Client: The target is a phage tail assembly protein: MDLSIKLKKPINAHGRDIEELHFSEPTGQLVVQLGEPYFHMAGGGFRELPEVTVNYVVRLAKVPRSAAESMAPGDRKAFFAKLLPFLLPSEVEEEVNG

The starting minibinder is: SREERRRRYREAFLDNFGLPDGEEAYEIMREAFGRKLAAAAGASPETREYWLDQLVVVEEALREAREEERRRRQ

Structure prediction before any mutation:
Amino acid sequence: MDLSIKLKKPINAHGRDIEELHFSEPTGQLVVQLGEPYFHMAGGGFRELPEVTVNYVVRLAKVPRSAAESMAPGDRKAFFAKLLPFLLPSEVEEEVNG
Amino acid sequence: SREERRRRYREAFLDNFGLPDGEEAYEIMREAFGRKLAAAAGASPETREYWLDQLVVVEEALREAREEERRRRQ
């Protein structure tokens, strides 16, 4: 249980109200399978792909898709924010000749 | 440039994480980016600058979003 977020709006999963999601870091294999939950914009930066974020909620937090789809937008964005550091590079290098 | 990179990243944050929906996401990112910066103490200058940029941008974006929300309430 490495990561968690507290939900502002509880979701119902398997007949229970869940007030917190608990999940693991995504594996490289899962990222290949699901894709990144954002895309690069021209000129830099990124924009969230909410449907992809929901896929990560289902797979990592182990909740039904209907529950994941029912998350308040702010809760989904908080989940996305928890994932983001693991999807961005851990080491940034300038192009180096030589 | 560093300033151009910060501007683009801030624009993406504001576009995706406007308040009130995005406030918790900003706070989560601020904490995570701060941890990344602290863990990068021995990393390349480029890596430290990257995480510093992210942290500064998210803090500026959060302040700006809170000011915008306050203005909307008036």

Consultant: All structures and binding effects here are computed predictions, untested by experiment.

Client: Does the candidate with Y9F, in the binder's first helix, retain less affinity than the starting sequence?

Consultant: No, its predicted affinity is about the same. The swap removes a hydroxyl and keeps the ring, but neither version settles convincingly on the target, so there are no contacts to compare. The start remains the parent sequence.

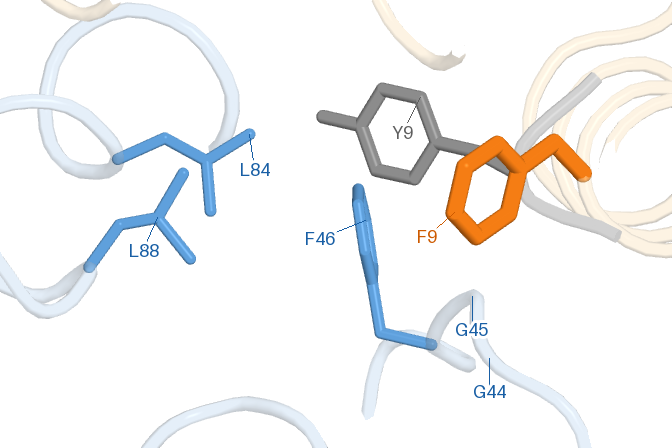
Binder swap Y9F, with the old side chain gray, the new one orange, and target residues including G45, F46 and L88 blue. Here and below, any dashes link polar atoms that lie close in one sampled model; the discussion ignores those that don't recur across predictions.

Client: Would you call A32Y, in the second helix, beneficial, detrimental or neutral?

Consultant: Detrimental, by prediction. A methyl group gives way to a bulky aromatic side chain. Crowding is possible, but with neither version reliably placed, that is a guess.

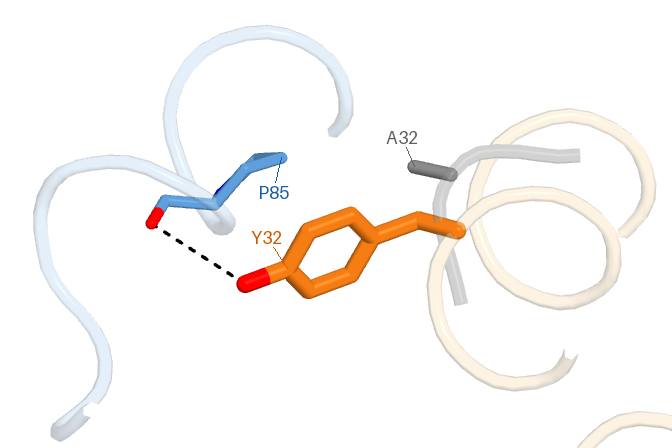
Binder swap A32Y beside target P85.

Client: How's binding affected by F13S, in the first helix?

Consultant: Negatively, in the prediction. Small, polar serine offers far less hydrophobic surface than phenylalanine. That could matter to the fold or the interface, but the docking is too uncertain to say which.

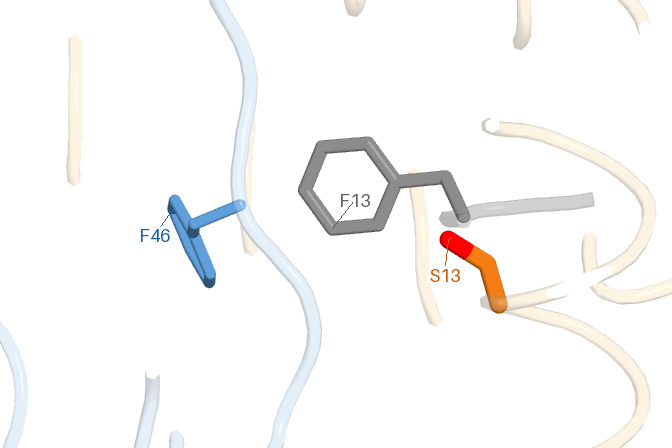
Binder swap F13S near target F46, with the old binder laid onto the new pose.

Client: Is the R48L candidate, altered in the third helix, a stronger or weaker binder than the parent sequence?

Consultant: Neither, it is predicted to be about on par. Trading a positive charge for a hydrophobic side chain leaves the binding position unresolved, and the swap is not kept.

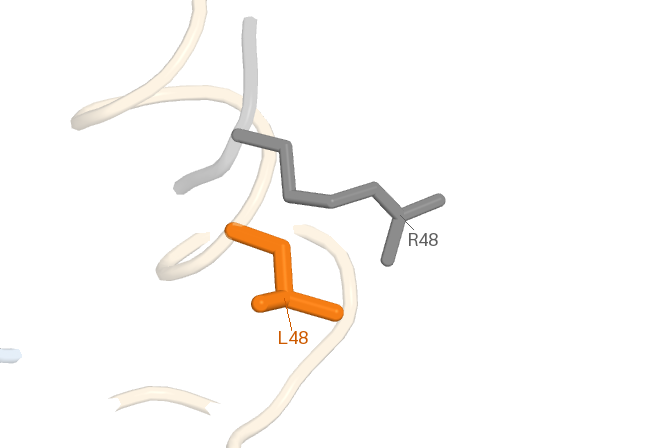
Binder swap R48L, with no target residue close enough to draw.

Client: Is binding lower or higher after M29L, in the second helix?

Consultant: Predicted binding is higher. The binder now takes up a credible position, with its L29 against target A81 and L84. Leucine is branched and less flexible than methionine, which may suit this hydrophobic patch of target helix. This candidate becomes the parent sequence.

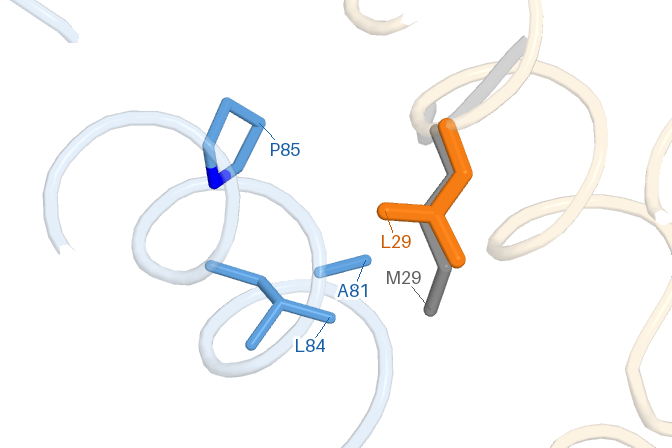
Binder swap M29L with target A81, L84 and P85.

Client: Does adding Q54L, in the third helix, leave less affinity than the parent sequence has?

Consultant: No, it is predicted to hold far more. Direct contact hardly explains it: Q54 only grazes target G44, and L54 only grazes target L88. Elsewhere, binder Y9 now meets target F46, binder F17 reaches target L84, and binder Y50 hydrogen-bonds to the backbone of target P89. Binder T47 loses its hydrogen bond to the backbone of target V92, and binder W51 leaves target L88. Replacing a polar amide with leucine may let the whole binder seat better. Q54L joins M29L in the parent sequence.

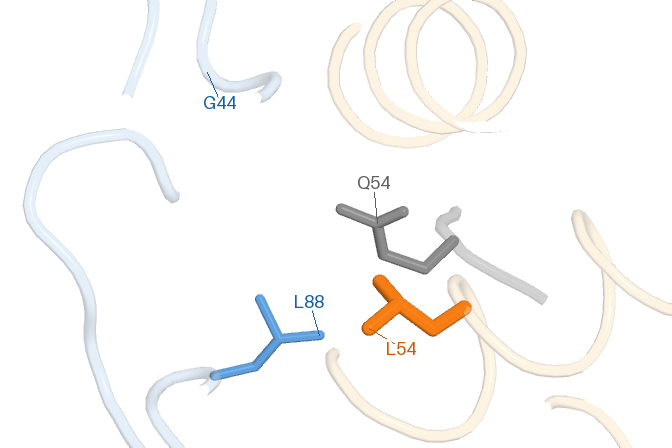
Binder swap Q54L with target G44 and L88.

Client: Which label fits F17M, in the first helix: beneficial, detrimental or neutral?

Consultant: Detrimental, with a large predicted loss. Binder F17 nestles against target K77, F80, A81 and L84, whereas the methionine candidate has no dependable placement. A flexible chain probably cannot cover that patch as a broad, rigid ring does.

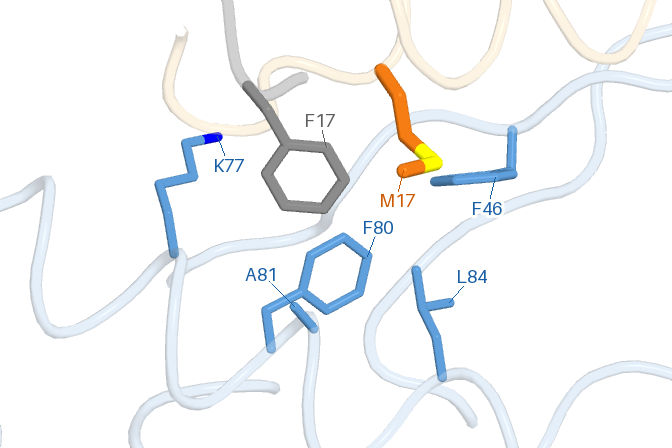
Binder swap F17M, laid onto the earlier design's pose, with target F46, K77, F80, A81 and L84.

Client: What does I28R, in the second helix, do to binding?

Consultant: It is predicted to hurt badly. Binder I28 rests on target A78, A81 and K82, and with arginine the docking becomes uncertain. Putting a positive charge near target K82, at the expense of hydrophobic packing, is a plausible cause.

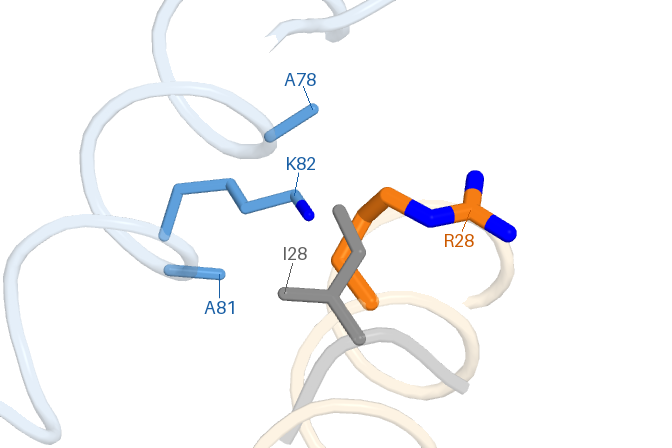
Binder swap I28R with target A78, A81 and K82.

Client: On the present parent sequence, does Y9F make a stronger or weaker binder?

Consultant: Much weaker, by prediction. Binder Y9 now lies against target F46, and without its hydroxyl the candidate has no convincing fit. That contact doesn't explain why the hydroxyl matters. The same swap is neutral in the starting sequence, perhaps because that has no settled interface to lose.

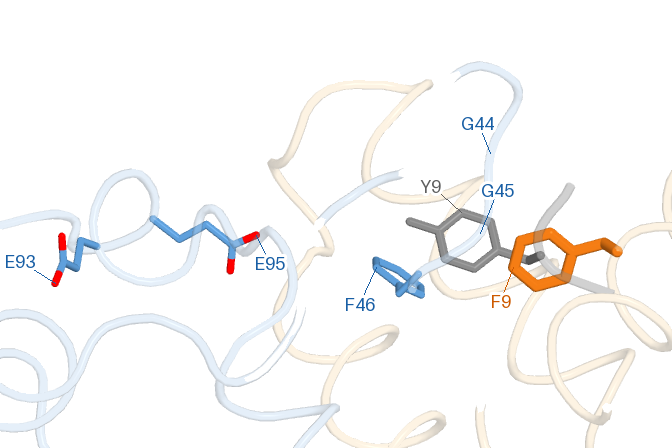
Binder swap Y9F with target G44, G45, F46, E93 and E95.

Client: Does binding go down or up after N16Y, in the first helix?

Consultant: Modelled binding goes far down. Binder N16 hydrogen-bonds to the backbone of target F46 and E48, along a strand. Tyrosine still touches F46 and bonds to E48, and the main-chain bond to target K77 survives, but the paired bonds to the strand backbone do not. Binder D15 also loses its salt bridge to target R47, binder F17 its contact with target L84, and binder Y50 its bond to target P89. The larger ring seems to push the interface out of register.

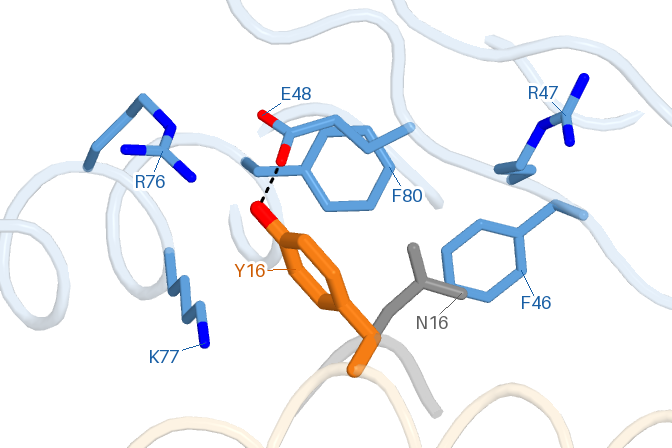
Binder swap N16Y with target residues including F46, R47, E48, K77 and F80.

Client: Does the N16R candidate retain less affinity than the parent sequence?

Consultant: Yes, it is expected to retain far less, and it cannot be placed with confidence. Arginine is long and its side chain only donates hydrogen bonds, while asparagine's short amide both donates and accepts. Both replacements suggest that the target strand needs that compact geometry.

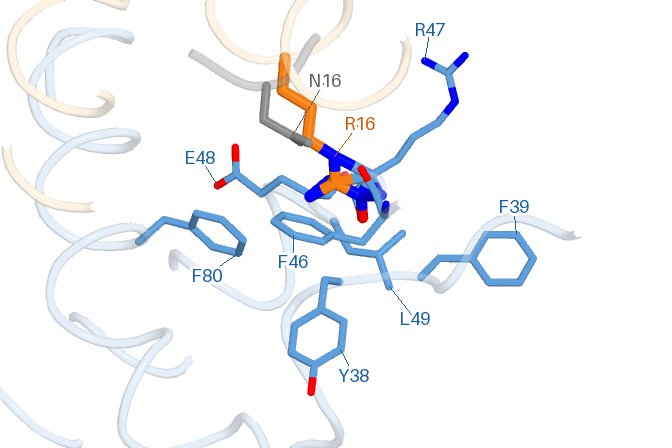
Binder swap N16R with target residues including F46, R47, E48 and F80.

Client: Choose one label for Y50K, in the third helix: beneficial, detrimental or neutral.

Consultant: Detrimental, as computed. Binder Y50 both leans on target P89 and hydrogen-bonds to its backbone. Lysine touches target V92 instead, and binder Y9 loses target F46. Tyrosine probably suits this loop because it offers a flat face for the proline along with a hydroxyl.

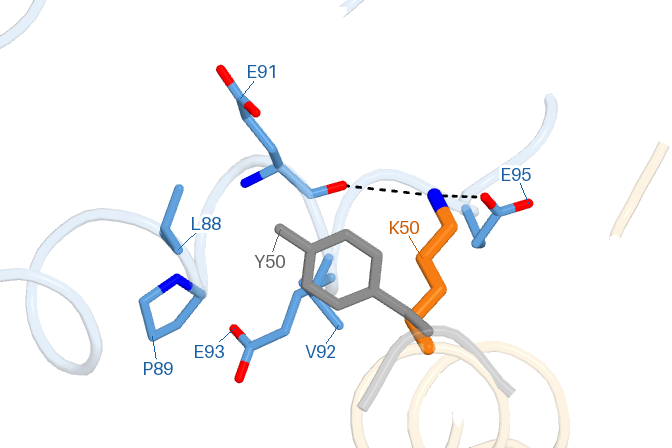
Binder swap Y50K with target residues including L88, P89, E91 and V92.

Client: How's binding affected by A25T, in the second helix?

Consultant: Very negatively, in the prediction. Binder A25 just brushes target K77 and A81, and threonine adds only a light touch on A78. Binder R8 gains a hydrogen bond to the backbone of target A42, but binder F17 comes off target A81 and L84, and binder L29 off target P85. The branched side chain may act as a wedge where the helices approach closely.

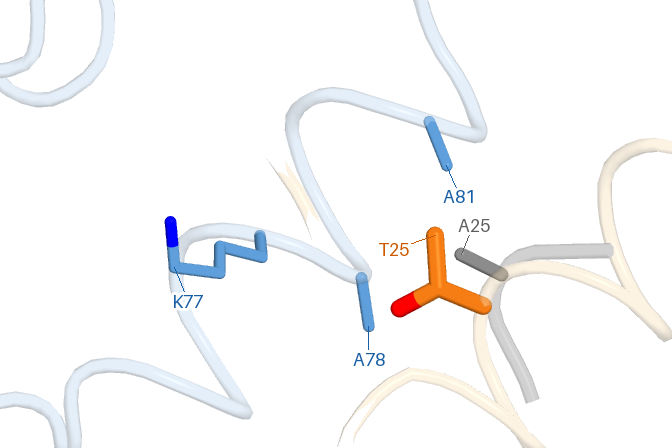
Binder swap A25T with target K77, A78 and A81.

Client: Is the A32G candidate, also changed in the second helix, stronger or weaker than the parent sequence?

Consultant: Stronger, as modelled. Binder A32 presses on target P85, which glycine only skims. Binder K36 gains contact with target F86, while binder A12 loses target G45 and binder L29 loses target P85. Glycine usually costs helix stability, but here it may make room for the proline, which would also fit the poorer result for A32Y. A32G is carried into the parent sequence.

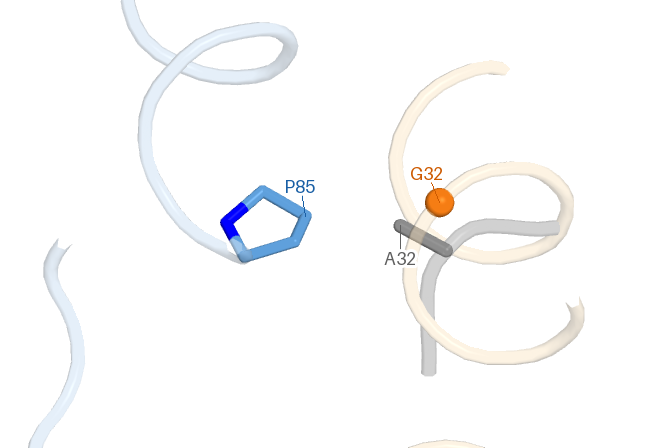
Binder swap A32G beside target P85.

Client: Is binding lower or higher after I28S?

Consultant: Lower, by prediction. Serine keeps contact with target K82 but gives up A78 and A81, and binder L29 regaining target P85 does not make up for it. A small polar group presumably leaves those alanines poorly covered.

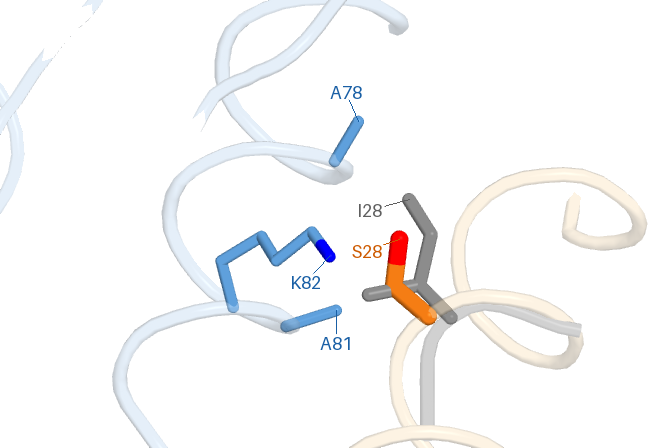
Binder swap I28S with target A78, A81 and K82.

Client: Does the I28Y candidate retain less affinity than the parent sequence?

Consultant: No, its computed affinity is about the same. Tyrosine keeps target A78 and K82, loses A81, and reaches target I5 while hydrogen-bonding to the backbone of target K6. Taken with serine and arginine, this suggests the position wants a sizeable, uncharged side chain. The parent sequence keeps I28.

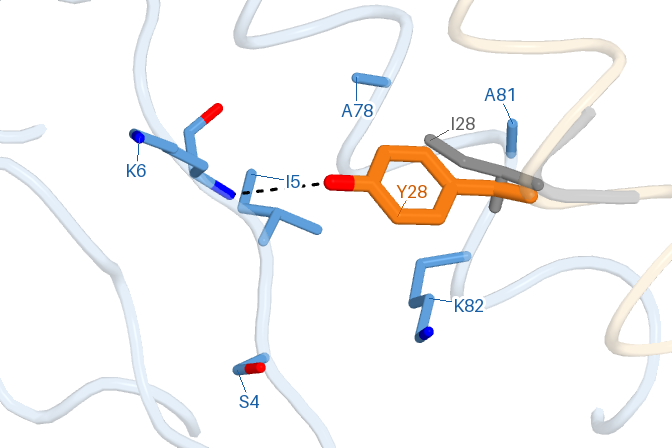
Binder swap I28Y with target residues including I5, K6, A78 and K82.

Client: Is R8Q, in the first helix, beneficial, detrimental or neutral?

Consultant: Neutral, in the prediction. Glutamine stays against target G44 but lacks arginine's hydrogen bond to that backbone, while binder A12 regains target G45. Either the bond is worth little or the added contact offsets it. R8 stays.

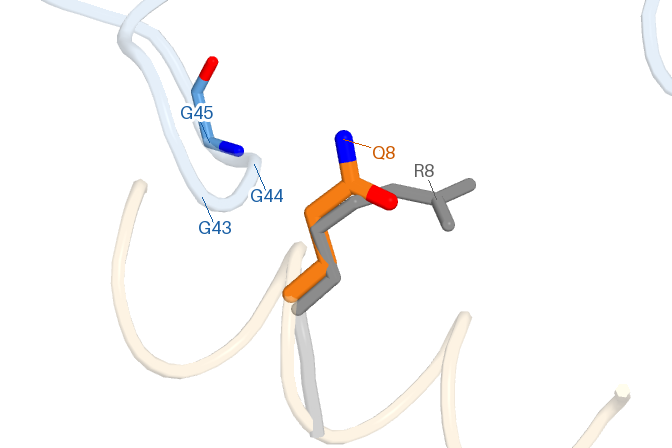
Binder swap R8Q with target G43, G44 and G45.

Client: Which candidate is best overall?

Consultant: The one carrying M29L, A32G and Q54L, which is predicted to bind far better than the start, with a well-defined interface.

Its sequence is: SREERRRRYREAFLDNFGLPDGEEAYEILREGFGRKLAAAAGASPETREYWLDLLVVVEEALREAREEERRRRQ

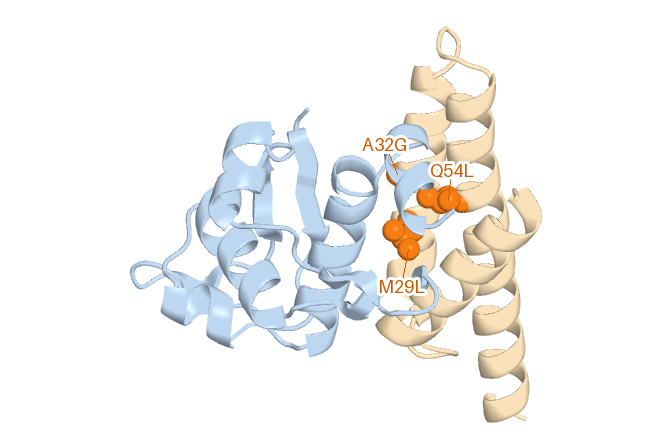
The whole final complex, with the target pale blue, the binder pale orange, and the swaps M29L, A32G and Q54L as orange spheres.

Client: What does this target want from a binder?

Consultant: The predictions favor hydrophobic cover for the target's helical surface from K77 to F86. On the binder, that means an aromatic ring at 17, leucine at 29, and a substantial uncharged residue such as isoleucine or tyrosine at 28. Along the target strand, they favor binder N16 bonding to the backbone of F46 and E48, with tyrosine at binder position 9 against F46. At the target's L88 and P89 loop, they favor tyrosine at binder position 50 and leucine at 54, whose benefit appears indirect.

Binder F13 also lies against target F46 in the modelled complex, and serine there is unfavorable in the starting sequence. Binder F33 and W51 meet target P85, and binder D15 and E24 form salt bridges with target R47 and K8 respectively, though no swap tests those positions.

The predictions argue against added bulk at binder positions 25 and 32, where alanine and glycine respectively fare best. They also disfavor larger residues at 16, arginine or serine at 28, flexible chains in place of the rings at 17 and 50, and removing the hydroxyl at 9 once the binder is seated.